# Design review: a minibinder for the YecR-like lipoprotein

The target is the YecR-like lipoprotein from Pseudomonadota.

Target sequence: MKKTTISLAFISILLGGCSTTKDWSATGGSKADGVIRLSYEFGQFELPQVSEEQAILLAARRCAVWGYTHAEAFGGMTKQCNMPDGFGGCSNWIVTKEYQCTGSTAQ

Starting binder sequence: SVEVLEAKNFKIRIGDDGKVFVRADSERVAERVLRIIERQAKEIEILRFRTRSGLPAFIAKVSKEDARKVRRKFRRVVAQ

The predicted pose of the binder on its target:
Amino acid sequence: MKKTTISLAFISILLGGCSTTKDWSATGGSKADGVIRLSYEFGQFELPQVSEEQAILLAARRCAVWGYTHAEAFGGMTKQCNMPDGFGGCSNWIVTKEYQCTGSTAQ
Amino acid sequence: SVEVLEAKNFKIRIGDDGKVFVRADSERVAERVLRIIERQAKEIEILRFRTRSGLPAFIAKVSKEDARKVRRKFRRVVAQ
Repeated sequence: MKKTTISLAFISILLGGCSTTKDWSATGGSKADGVIRLSYEFGQFELPQVSEEQAILLAARRCAVWGYTHAEAFGGMTKQCNMPDGFGGCSNWIVTKEYQCTGSTAQ
Repeated sequence: SVEVLEAKNFKIRIGDDGKVFVRADSERVAERVLRIIERQAKEIEILRFRTRSGLPAFIAKVSKEDARKVRRKFRRVVAQ
């Protein structure tokens, strides 16, 4: 019964583009300044679904490796064209969000 | 977006969301930079911490409008 519900969700995607779950991944940062940069990509026929909870947990874990105690979103999201479509538009975007590591343990 | 300005003895990152990060070479420099930011903002919230290397740092939270004032001010400060 639960698997039938998943099939109905796939059908509804066809009405307005594909709803696609995307995970944030660490794509850069600065250890010296305590910056974690997270990104995901999506194409022009995708409706990306992302989770702030997944993002903040990933950022906090990476900040903790450096000895910080918290992570806080910084500067908002940016969206950049990753692949032009050849007609003055874009076929693939990369979305980036920065997190600032804060607090420190004595080390 | 985030604008990054770097001086000899401090670095400042200014976010369009009104968050401002500063890392300074000393507490004296950090306090001097903070005072400049305070003059640009009607209201300010400060979180102080240390970077991994032990340098004094803080985040200042200001309005989006005041962040633009901070950005303009520090462009002049760094250019000197």

All structures and outcomes here are computed predictions, and none reflects a measured affinity.

## 1. Asparagine in place of Arg50

With the starting binder as the template, asparagine in place of Arg50 is predicted to be deleterious. Both residues, on strand 4, only graze target Tyr68 and Ser104, with asparagine also brushing Gly103. Binder Phe21 loses its contact with target Asp33, but the local contacts offer no clear explanation.

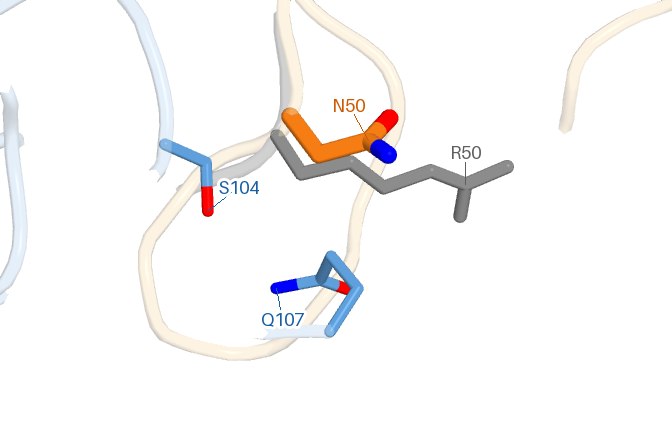
Asparagine (orange) in place of binder Arg50 (gray), with target Ser104 and Gln107 in blue. In every panel, a dashed line is a polar contact in that particular model; a bond that most other predictions lack is treated as absent in the text.

## 2. Methionine in place of Ile59

Methionine in place of Ile59, on strand 5, is predicted to be deleterious. Isoleucine rests against target Gln100 and Thr102, whereas the methionine candidate cannot be placed reliably. A longer, more flexible side chain may fit this spot poorly.

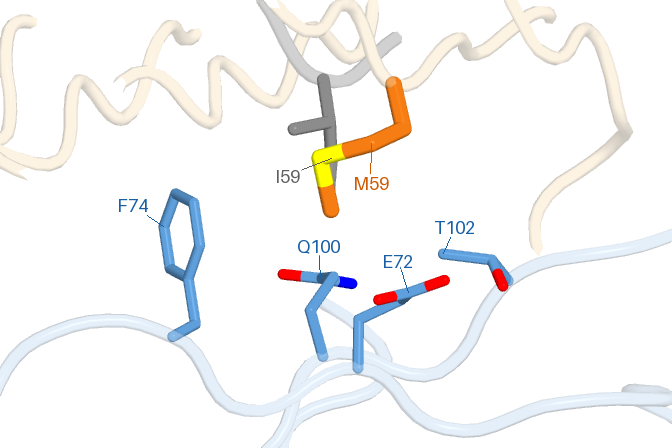
Methionine in place of binder Ile59, with target Glu72, Phe74, Gln100 and Thr102.

## 3. Glycine in place of Ser1

The prediction for glycine in place of Ser1 is neutral. Either residue at the binder's N-terminus hydrogen-bonds to target Gly75, backbone to backbone, an interaction that needs no side chain. The template keeps serine.

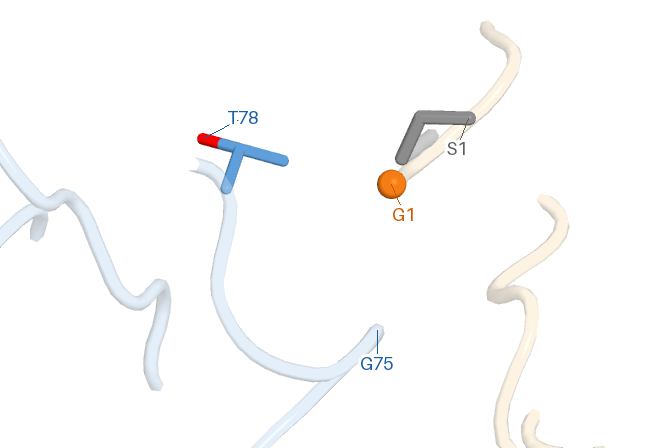
Glycine in place of binder Ser1, with target Gly75 and Thr78.

## 4. Histidine in place of Phe49

On strand 4, histidine in place of Phe49 is predicted to be deleterious. Phenylalanine lies against target Tyr68, Thr102 and Gly103, while the smaller, more polar histidine only skims Gln100 through Gly103. Binder Leu47, Ile59 and Lys61 also lose their respective contacts with target Thr102, Gln100 and Glu72, suggesting that the phenyl ring helps seat this side of the sheet.

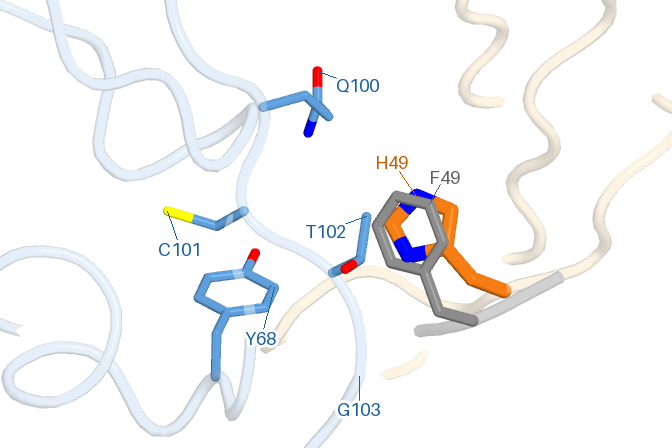
Histidine in place of binder Phe49, with target Tyr68 and Gln100 through Gly103.

## 5. Arginine in place of Lys19

Arginine in place of Lys19, on strand 3, is predicted to be neutral. It retains the salt bridge to target Glu72 and the contact with Phe74, which apparently suffice without lysine's hydrogen bond to the Ala73 backbone. Lysine stays in the template.

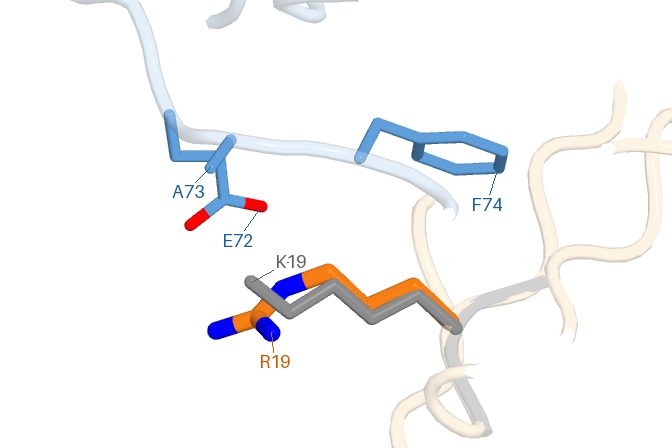
Arginine in place of binder Lys19, with target Glu72, Ala73 and Phe74.

## 6. Valine in place of Gly15

A strongly deleterious effect is predicted for valine in place of Gly15. This strand 2 glycine sits just within reach of target Phe74 and Gly75, and with valine the binder's placement becomes uncertain. There is probably too little room for a branched side chain.

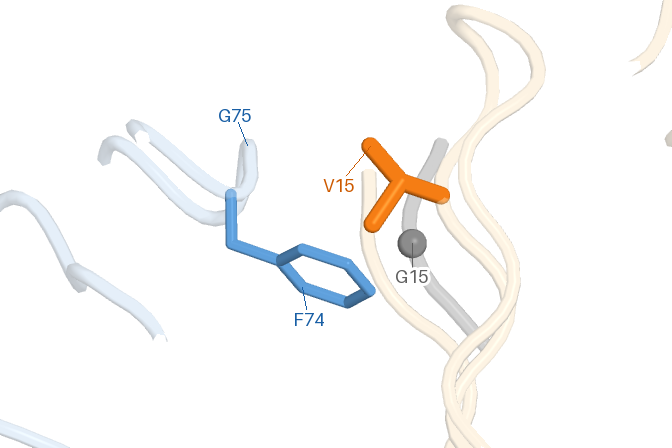
Valine in place of binder Gly15, with target Phe74 and Gly75.

## 7. Alanine in place of Arg52

Alanine in place of Arg52 is predicted to be beneficial. In this binder loop, arginine holds its positive charge near that of target Lys31. Alanine preserves the packing against target Lys31 and Tyr68 and the backbone hydrogen bond to Tyr68, so relief of repulsion is the likely gain. This candidate becomes the template.

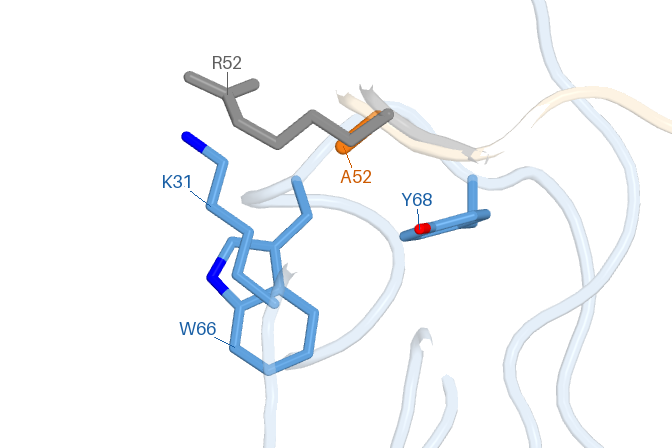
Alanine in place of binder Arg52, with target Lys31, Trp66 and Tyr68.

## 8. Tyrosine in place of Arg13

Tyrosine in place of Arg13, on strand 2, is predicted to be strongly deleterious. Arginine lies against target Val35 and Phe74, forms a salt bridge with Glu98 and hydrogen-bonds to Gln100. The tyrosine candidate has no dependable modelled complex, plausibly because a rigid, uncharged ring cannot reproduce that combination.

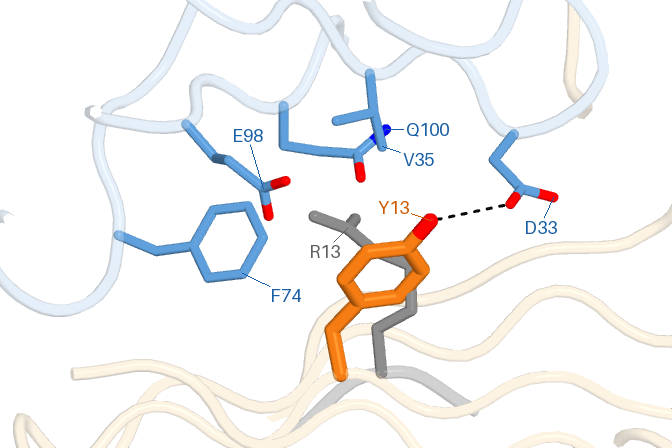
Tyrosine in place of binder Arg13, with target Asp33, Val35, Phe74, Glu98 and Gln100.

## 9. Proline in place of Arg13

For proline in place of Arg13, the prediction is strongly deleterious, and the binding arrangement is unresolved. Proline has nothing to replace arginine's polar contacts with target Glu98 and Gln100. Lacking a backbone amide hydrogen, it may also disrupt the strand.

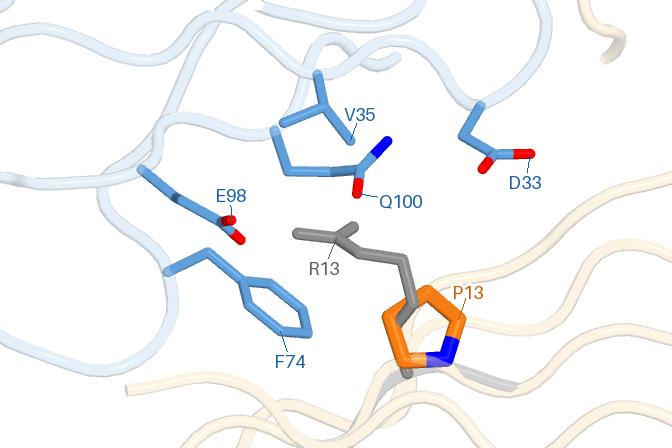
Proline in place of binder Arg13, overlaid on the template's pose, with target Asp33, Val35, Phe74, Glu98 and Gln100.

## 10. Leucine in place of Ile59

Leucine in place of Ile59 is predicted to be beneficial. In the current template, isoleucine contacts target Phe74 and Gln100; leucine meets Phe74 and Thr102, while binder Asp17 stops resting on target Gly75. Given the methionine result, a compact, branched shape seems to suit this site, with leucine's branch better placed. Leucine joins Ala52 in the template.

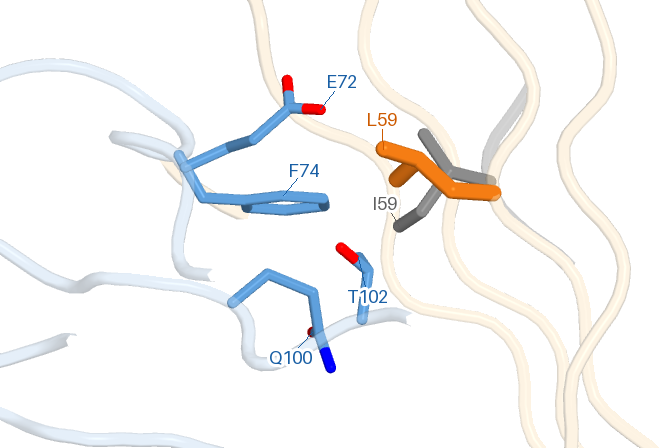
Leucine in place of binder Ile59, with target Glu72, Phe74, Gln100 and Thr102.

## 11. Phenylalanine in place of Lys19

Phenylalanine in place of Lys19 is predicted to be strongly deleterious. Lysine pairs with target Glu72, bonds to the Ala73 backbone and leans on Phe74, whereas this candidate has no trustworthy placement. Since arginine is tolerated, the likely fault is a nonpolar ring that leaves target Glu72 short of a partner.

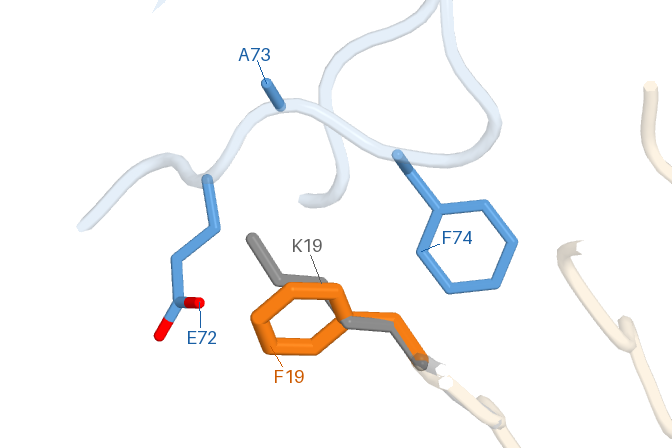
Phenylalanine in place of binder Lys19, overlaid on the template's pose, with target Glu72, Ala73 and Phe74.

## 12. Glutamate in place of Gln40

In helix 1, glutamate in place of Gln40 is predicted to be neutral. Neither residue makes a consistent contact with the target, which probably explains why the added charge matters little. The template is unchanged.

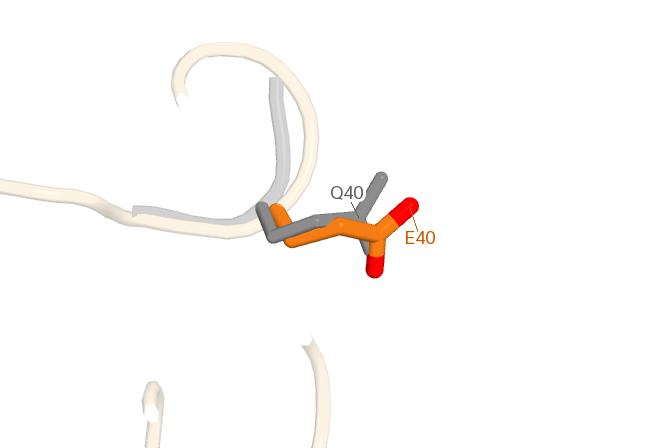
Glutamate in place of binder Gln40, with no target residue near enough to draw.

## 13. Aspartate in place of Ser53

Aspartate in place of Ser53 is predicted to be beneficial. This loop serine has no stable target contact, and aspartate only brushes target Ala32. Elsewhere, binder Arg50 and Thr51 gain backbone hydrogen bonds to target Thr105, and binder Leu59 reaches target Glu72. The benefit may therefore be indirect, through how the loop sits. Asp53 is carried into the template.

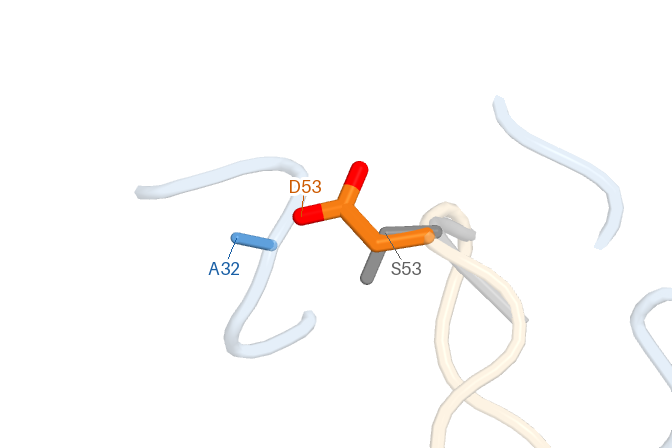
Aspartate in place of binder Ser53, with target Ala32.

## 14. Tyrosine in place of Lys11

The candidate with tyrosine in place of Lys11, on strand 2, is predicted to be deleterious. Both side chains touch target Asp33, but only lysine forms a salt bridge with it. Losing that charge pair is the probable cost, although binder Leu59 also parts from target Glu72.

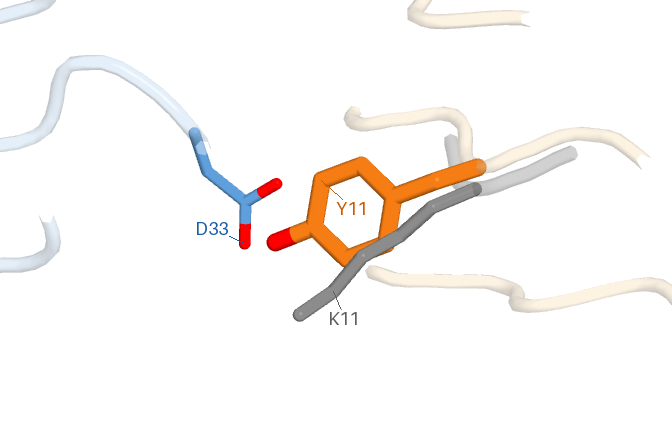
Tyrosine in place of binder Lys11, with target Asp33.

## 15. Glutamate in place of Leu47

Glutamate in place of Leu47, on strand 4, is predicted to be neutral. Packing against target Thr102 gives way to a hydrogen bond with His70, and the new carboxylate approaches the like-charged target Glu72, which loses contact with binder Leu59. Gains and losses may cancel, and the template retains leucine.

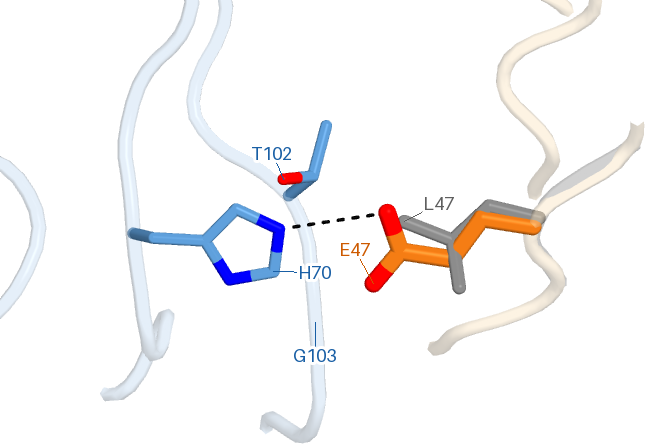
Glutamate in place of binder Leu47, with target His70, Thr102 and Gly103.

## 16. Methionine in place of Arg13

Methionine in place of Arg13 is predicted to be strongly deleterious. It still meets target Phe74 but gives up Val35, the Glu98 salt bridge and the Gln100 hydrogen bond. Binder Arg50 and Thr51 also lose their bonds to target Thr105. Together with tyrosine and proline, this points to a need for arginine's charged tip.

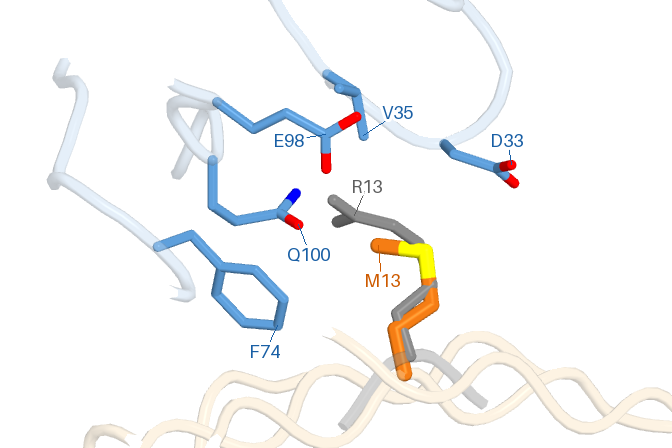
Methionine in place of binder Arg13, with target Asp33, Val35, Phe74, Glu98 and Gln100.

## 17. Histidine in place of Lys19

With histidine in place of Lys19, the predicted effect is neutral, and lysine stays. Histidine trades the salt bridge to target Glu72 for a hydrogen bond and packing, keeping the Ala73 and Phe74 contacts. Hydrogen-bond donation, which phenylalanine lacks, thus appears sufficient here. The binder's backbone bonds to target Thr105 and its Leu59 contact with target Glu72 disappear without a net penalty, so they may be dispensable.

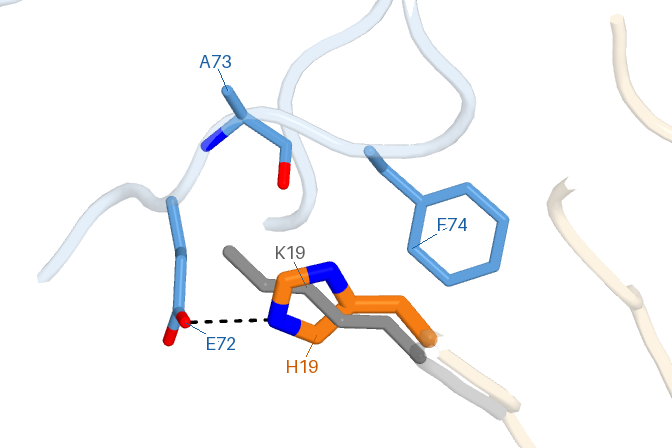
Histidine in place of binder Lys19, with target Glu72, Ala73 and Phe74.

## 18. Glycine in place of Ser1

On the current template, glycine in place of Ser1 is again predicted to be neutral. The main-chain hydrogen bond to target Gly75 persists, and the substitution is not adopted.

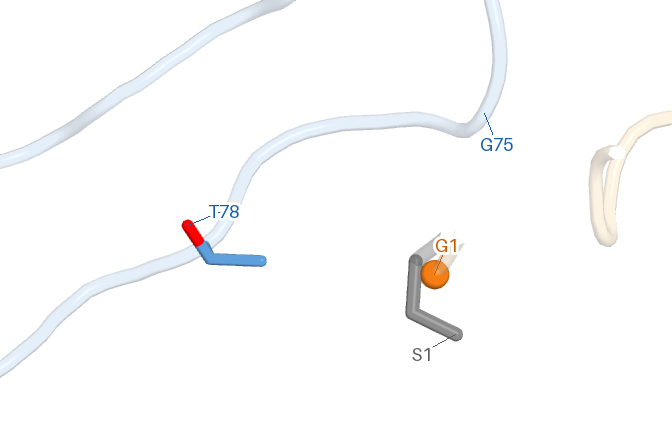
Glycine in place of binder Ser1, with target Gly75 and Thr78.

## The resulting design

The best design is candidate 13, which carries Ala52, Asp53 and Leu59. It is predicted to be far better than the starting binder, and its interface is modelled with confidence.

Final binder sequence: SVEVLEAKNFKIRIGDDGKVFVRADSERVAERVLRIIERQAKEIEILRFRTADGLPAFLAKVSKEDARKVRRKFRRVVAQ

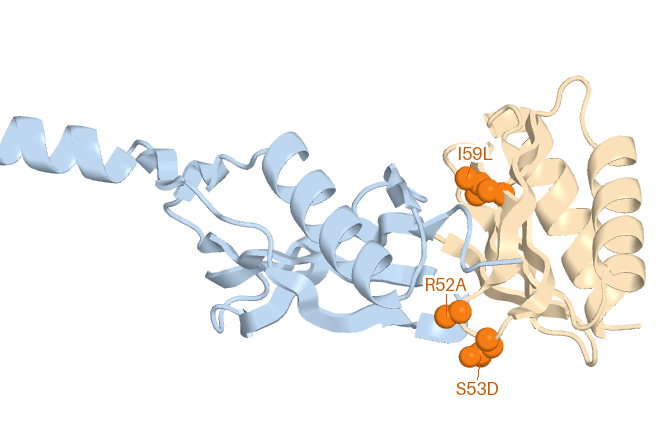
The final complex, with the target in pale blue, the binder in pale orange and side chains that differ from the start as orange spheres.

## What this target wants from a binder

The predictions favor a sheet that surrounds target Phe74 while supplying partners for the nearby acidic residues. Binder Arg13, paired with target Glu98, tolerates none of the replacements tried. Binder position 11 favors a positive charge facing target Asp33, and position 19 a hydrogen-bond donor facing target Glu72, whether lysine, arginine or histidine. Binder Val2, Asp17, Phe21, Arg23 and Lys61 also line the modelled interface but are untested.

For packing, the binder fares best with phenylalanine at 49, leucine at 59 and glycine at 15. In its loop near target Lys31 and Ala32, small, uncharged alanine is favored at 52 and aspartate at 53. Arginine is preferred to asparagine at binder position 50 for unclear reasons, while positions 1, 40 and 47 accept the substitutions tried.

The predictions argue against removing the binder's charge at 11 or 13, adding bulk at 15, or using a nonpolar ring at 19, a polar ring at 49 or methionine at 59. Although positive charge suits the acidic part of this target, it appears best kept away from target Lys31.